# A minibinder against the ribosomal silencing factor RsfS

A tryptophan, presenting its broad ring from a β-strand, marked our site on RsfS, the ribosomal silencing factor from Bacillota. Against it sat a helical minibinder of 65 residues. All the structures and binding outcomes here came from computation, and none from measurement.

The target sequence was: MKKKTENQTETLAKSICEFLSSKKGEDIVLIDVREKTSLCDYFIVASGRSTQQVKALCENLEDKLSAEGLEPKRTEGVRDGRWGVLDYGDVIVHVFNDESRLFYHLERLWEDGENVVRYAD

The starting binder was: SKERLIRRAERVLEKLKKKNPSLYKFFKRFFDEFVEPIEKGDEKAESAMFMLKAFVELIEAYLNQ

Predicted structure:
Amino acid sequence: MKKKTENQTETLAKSICEFLSSKKGEDIVLIDVREKTSLCDYFIVASGRSTQQVKALCENLEDKLSAEGLEPKRTEGVRDGRWGVLDYGDVIVHVFNDESRLFYHLERLWEDGENVVRYAD
Amino acid sequence: SKERLIRRAERVLEKLKKKNPSLYKFFKRFFDEFVEPIEKGDEKAESAMFMLKAFVELIEAYLNQ
């Protein structure tokens, strides 16, 4: 879709990041991958400190978006709470359990750049 | 095919191991967990296929930044 669809997709991606931040999701990164792949426009990466927090983040996000009339094409890993994936087509959300934190600060993998926006404190 | 996906995942893991051994160790565990049900063809194979595709896509995005 043309610029209209891309504008809507960016707005969706930012709103997801803001929502995850409001629910105390940690290490939130919005990654613009439009020049890296044709599979989607954005990856969103976030973490929680426990399986329970990862489950809650994913379930709360899905509920929020469902109330706005948006359903994911697919979700996986949410019940397990180790690595949840929510596929909204042009936006794919990854939520990892990073309770080890000393080894797996996944948000730090992406370098600072024009295509990367960091959320959360 | 499932075999093609597994081979693609193996290739991205090789690249990851060279670039970031700690991250390789993290993702290798998920790879092992996903491959078993895919090869067995059990009830979890479809979900494991989806997760393995997500795995490949995310790691490729990291490698190509």

A script chose replacements in the binder, and each mutant was compared with the baseline, the best design up to that point.

## Helix 3 and the target's sheet

We began with Ala54 to Asn, in the binder's helix 3, where alanine rested on the target's Val85. This mutant was predicted to stick far better than the start, and it became the baseline. Asparagine lay against the target's His94, while binder Glu57 gained a hydrogen bond to target Thr37. A modest polar side chain may have suited the histidine.

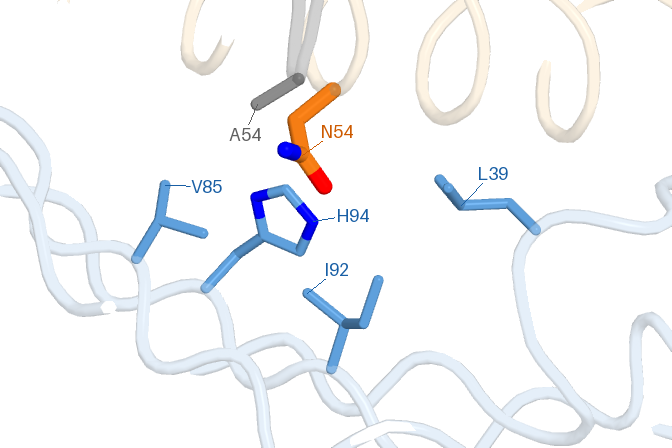
Ala54 to Asn near Leu39, Val85, Ile92 and His94, with the old side chain gray, the new one orange and target residues blue. Each close-up shows one of several predicted models, with close polar atoms joined by dashes; the text follows the consensus of the predictions, so the two can differ.

Next came Glu46 to Ala, Ala61 to Ser and Gln65 to Val. On the target, the glutamate had paired with Arg74, the alanine had touched Phe43 and Trp110, and the glutamine had hydrogen-bonded to the backbone of Leu109 and Glu111. The modelled interface was far worse than the baseline's. Serine gained a hydrogen bond to Trp110, but the salt bridge and backbone bonds disappeared, as did one from binder Asn64 to target Lys36. The blame could not be assigned to any one replacement.

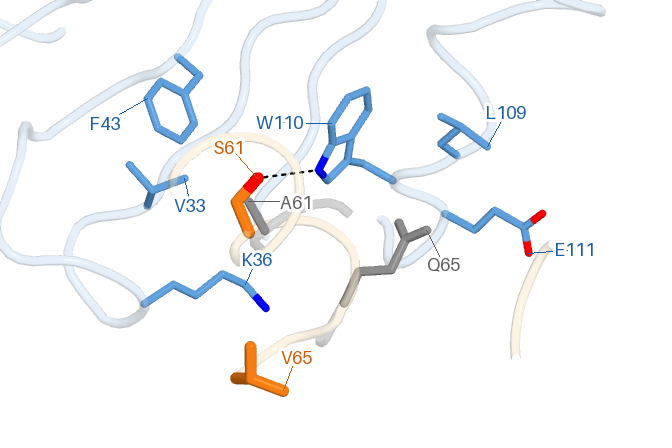
Ala61 to Ser and Gln65 to Val, near target Lys36, Phe43 and Trp110.

Then Ser22 to Glu came with Phe55 to Met and Glu57 to Val. The serine had grazed target Leu102, the phenylalanine had leaned on Trp83, and the glutamate had met Thr37 and Leu39. Together, these replacements were predicted to enhance affinity, and all three were kept. Glu22 settled against Leu102, Met55 stayed on Trp83, and Val57 reached target Val33, Thr37 and Phe43. Binder Asn54 also gained a hydrogen bond to His94, so the helix may have seated more snugly overall.

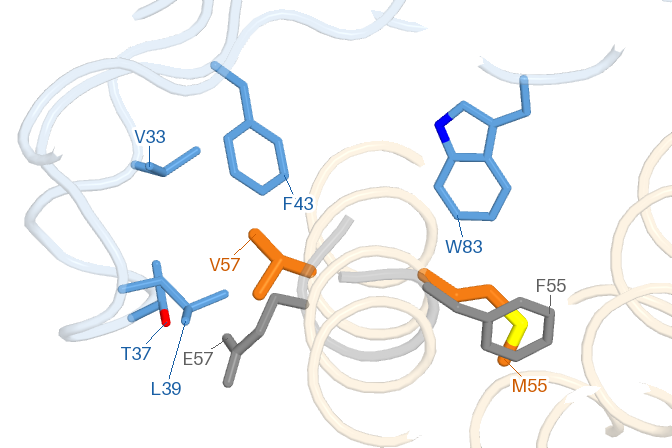
Glu57 to Val and Phe55 to Met, near target Val33, Thr37, Phe43 and Trp83.

## Around Trp83 and His94

Phe34 to Gln changed a helix 2 residue that lay against target Trp83. This binder was expected to hold less well than the baseline. Glutamine found no lasting partner, and binder Glu46 lost its salt bridge. An amide was probably a poor substitute for a ring beside tryptophan.

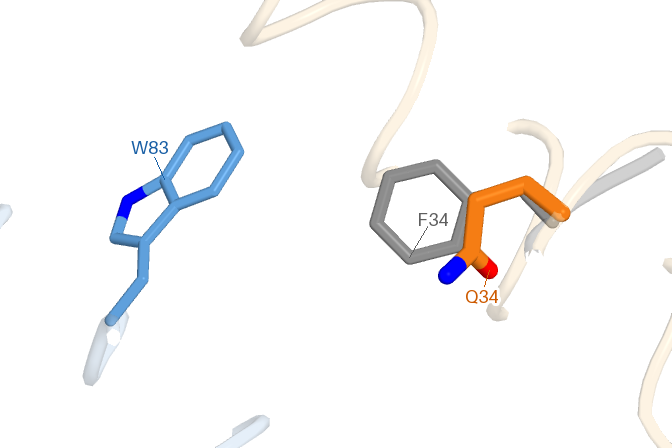
Phe34 to Gln, beside target Trp83.

Leu58 to Gln altered a helix 3 side chain nestled among target Phe43, Trp83, His94 and Phe96. The computed interface came out far worse. Glutamine touched Phe43, Phe96 and Trp110 but left Trp83 and His94, and burying its polar end among rings was probably costly.

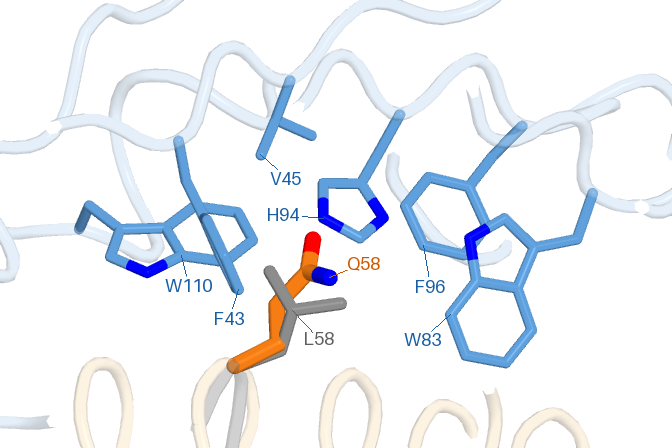
Leu58 to Gln, among target Phe43, Trp83, His94, Phe96 and Trp110.

Back on helix 2, Phe30 to Pro replaced a ring resting on target Arg82 and Trp83. It was predicted to reduce affinity sharply. The binder sat differently, and proline made no consistent contact. Lacking a backbone amide hydrogen, proline may have disrupted the helix.

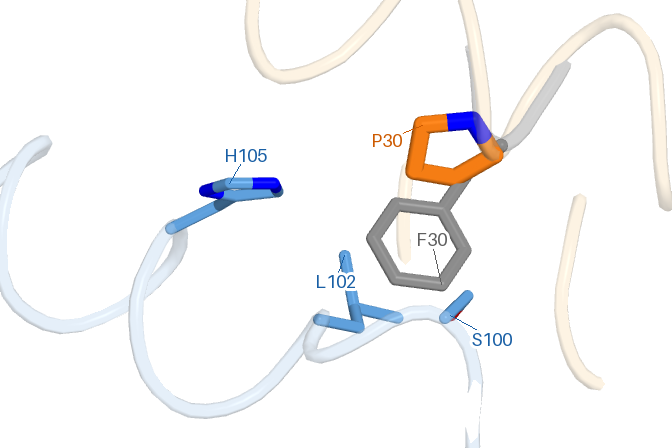
Phe30 to Pro, with the old binder laid onto the new pose, near target Ser100, Leu102 and His105.

Another mutant combined Phe27 to Gln, Glu33 to Leu and Asn54 to Tyr. On the target, the phenylalanine had touched Trp83 and Phe96, the glutamate had paired with Arg82, and the asparagine had met Phe43 and His94. Predicted binding was far poorer than the baseline's. The binder could not be placed reliably, so no contacts were available to explain why.

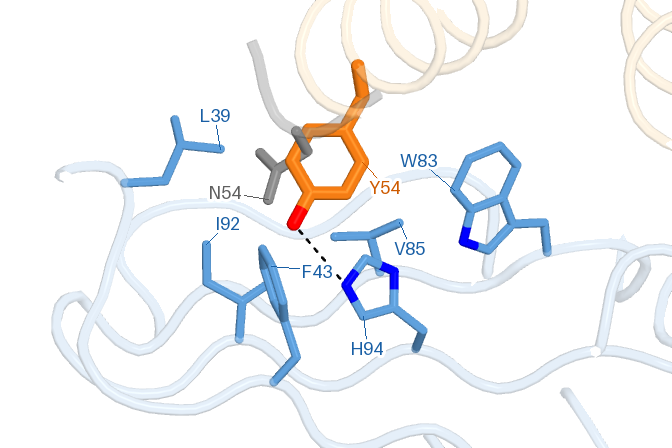
Asn54 to Tyr, near target Phe43, Trp83 and His94.

Leu58 to Ser returned us to the leucine among the target's four rings. The modelled interface fell far below the baseline's. Serine reached only target Trp110. Taken with the glutamine result, this suggested that the pocket needed nonpolar bulk.

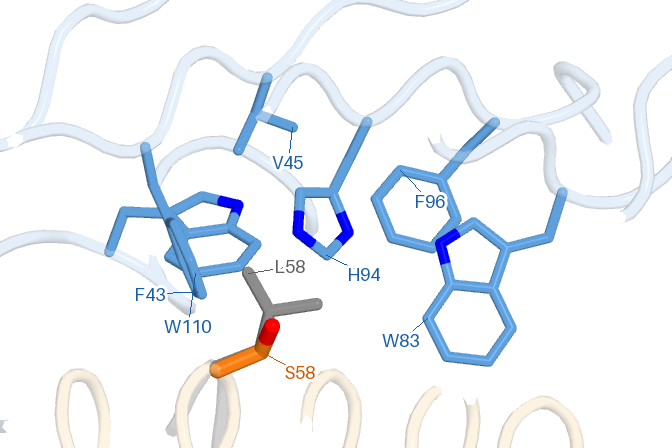
Leu58 to Ser, among target Phe43, Trp83, Phe96 and Trp110.

Asn54 to Leu exchanged the amide that touched target Phe43 and hydrogen-bonded to His94 for a hydrocarbon of similar size. Predicted affinity dropped steeply. Yet leucine touched more of the target, adding Leu39, Trp83, Val85 and Ile92, while binder Phe50 lost target Glu76. Perhaps leucine crowded the site, or covered the histidine without offering a polar partner.

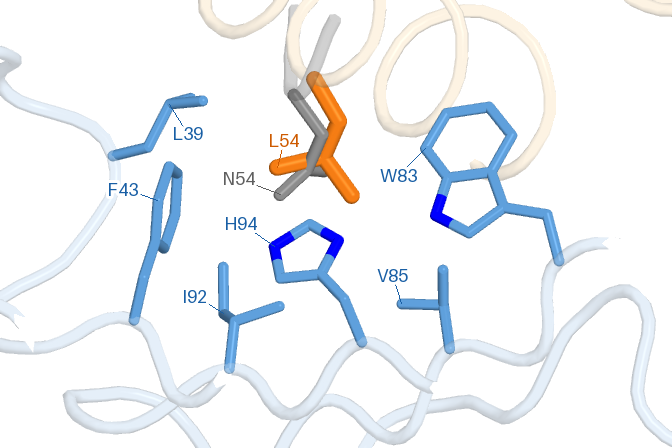
Asn54 to Leu, near target Leu39, Val85, Ile92 and His94.

Asn54 to Ala put the starting residue back in place of that same His94 partner. This binder was predicted to stick about as well as the baseline, which kept its asparagine. Alanine only brushed target Leu39, Phe43 and His94. Asparagine's earlier advantage apparently depended on the surrounding sequence, although the contacts did not show how.

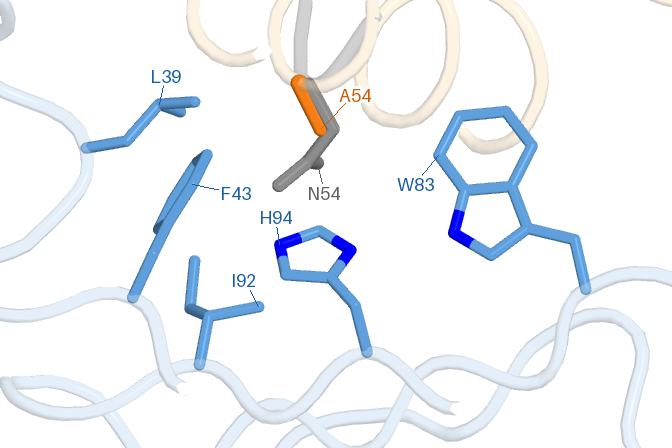
Asn54 to Ala, near target Leu39, Phe43 and His94.

Phe27 to Tyr, Asn54 to Thr and Leu58 to Gln then changed residues that together covered target Phe43, Trp83, His94 and Phe96. The predicted interface was far worse, and no trustworthy arrangement of the complex emerged. Gln58 had been damaging alone and might have been enough here.

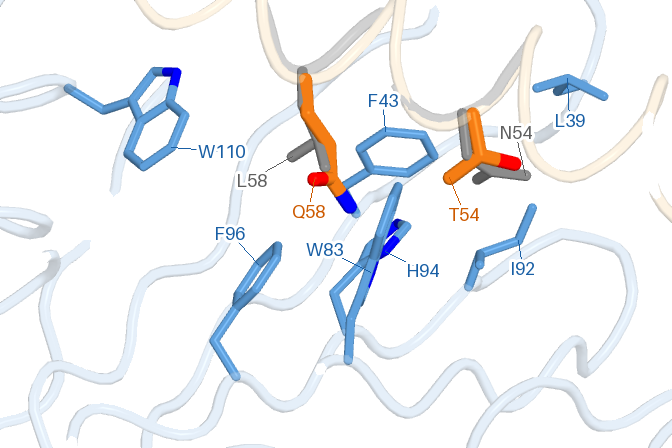
Leu58 to Gln and Asn54 to Thr, laid onto the earlier pose, near target Phe43, His94 and Phe96.

## Along the length of helix 3

Val57 to Glu restored a starting residue where valine touched target Val33, Thr37 and Phe43. It was predicted to roughly preserve affinity, and the baseline retained valine. Glutamate hydrogen-bonded to Thr37 and binder Asn64 regained target Lys36, but binder Asn54 lost its bond to His94. Gains and losses may have cancelled.

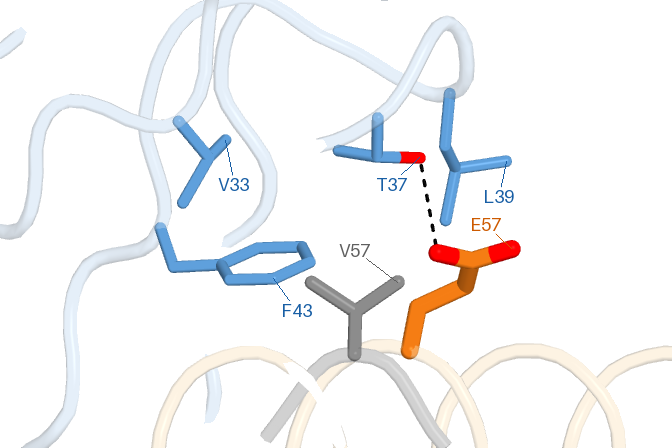
Val57 to Glu, near target Val33, Thr37, Leu39 and Phe43.

Phe50 to His changed a ring spanning target Arg74, Glu76, Val85, Asp87 and Ile92. The mutant was expected to bind less well than the baseline. It adopted a different position, with histidine hydrogen-bonding to Glu76 and touching target Gly77 and Asp80. The smaller, more polar ring probably suited the valine and isoleucine less well.

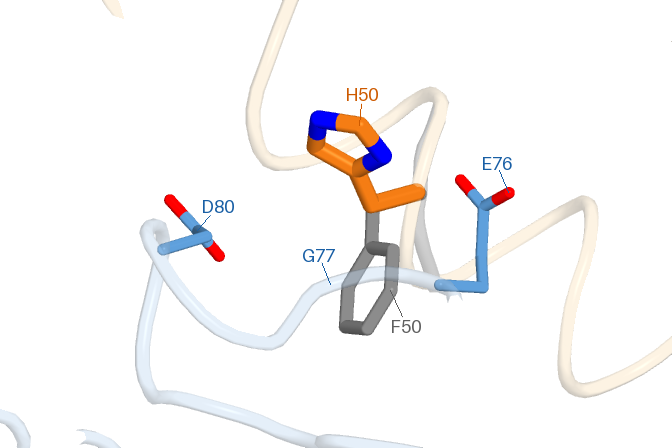
Phe50 to His, with the old binder laid onto the new pose, near target Glu76, Gly77 and Asp80.

Ala61 to Leu enlarged a side chain that touched target Lys36 and Trp110. The computed interface was better, and this mutant became the baseline. Leucine kept Lys36 and reached target Ile31, while binder Gln65 gained a hydrogen bond to the backbone of target Asp112. The longer side chain plausibly covered nonpolar surface beyond alanine's reach.

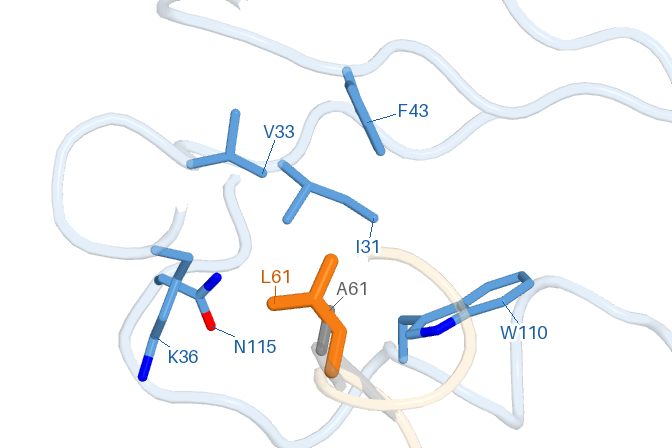
Ala61 to Leu, near target Ile31, Lys36 and Trp110.

Phe50 to Glu, Met55 to Leu and Leu58 to Asn came together. The old residues had covered, respectively, the target's Val85 patch, Trp83 and the aromatic pocket. The combination was predicted to reduce affinity greatly, and it gave no dependable placement. Polar residues at 50 and 58 were the likelier culprits, given earlier mutants, but none of these replacements was tested alone.

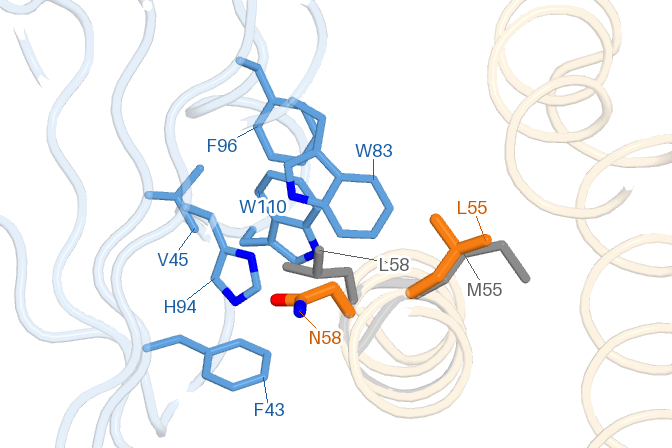
Leu58 to Asn and Met55 to Leu, laid onto the earlier pose, near target Phe43, Trp83 and Phe96.

## The face of helix 2

Leu23 to Met changed a residue resting on target Leu109. The mutant was predicted to hold about as well as the baseline, and leucine stayed. Methionine kept Leu109 and added target Phe103, suggesting that either nonpolar chain would serve.

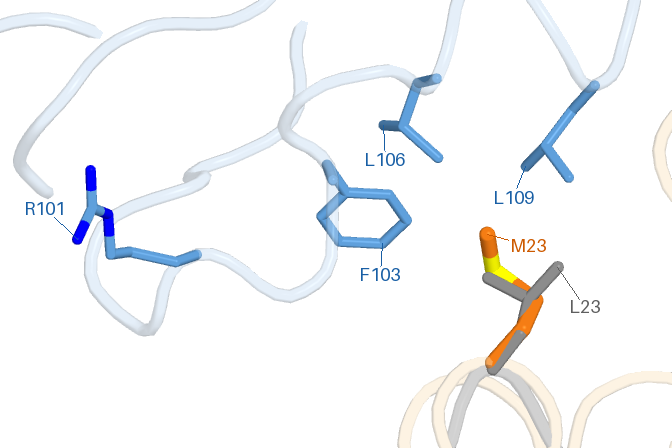
Leu23 to Met, near target Phe103 and Leu109.

Phe30 to Leu revisited the ring on target Arg82 and Trp83. The modelled interface was about equal to that of the baseline, which stood unchanged. Leucine kept only Trp83. The ring therefore seemed dispensable, supporting the idea that proline's trouble lay in the backbone.

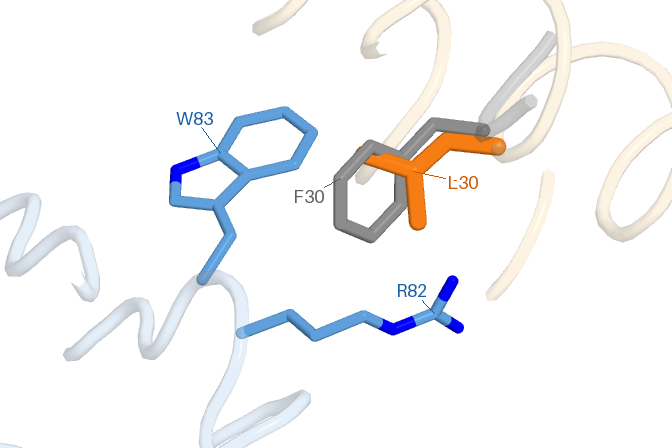
Phe30 to Leu, beside target Arg82 and Trp83.

## The whole interface

The best design carried Ser22 to Glu, Ala54 to Asn, Phe55 to Met, Glu57 to Val and Ala61 to Leu. It was predicted to bind far better than the start, with a confidently modelled interface.

Its sequence was: SKERLIRRAERVLEKLKKKNPELYKFFKRFFDEFVEPIEKGDEKAESAMFMLKNMVVLIELYLNQ

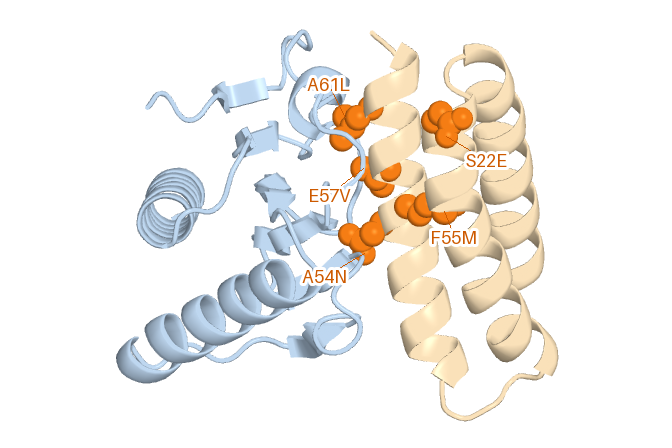
The final complex, with the target pale blue, the binder pale orange and side chains that differ from the start as orange spheres.

So what did this target want? The predictions favored nonpolar cover for its exposed sheet: binder Leu58 in the aromatic pocket, Phe50 across target Val85 and Ile92, and Phe34 against target Trp83. They also preferred leucine to alanine at binder position 61, within reach of target Ile31.

Beside the target's His94, binder position 54 did best with asparagine, although alanine matched it in a later background. Position 23 accepted leucine or methionine, 30 accepted phenylalanine or leucine, and 57 accepted valine or glutamate. The salt bridge from binder Glu46 seemed optional, since the best design lacked it.

The predictions disfavored the polar replacements tried at 34, 50 and 58, proline within helix 2, and leucine at 54, even though that leucine touched more of the target.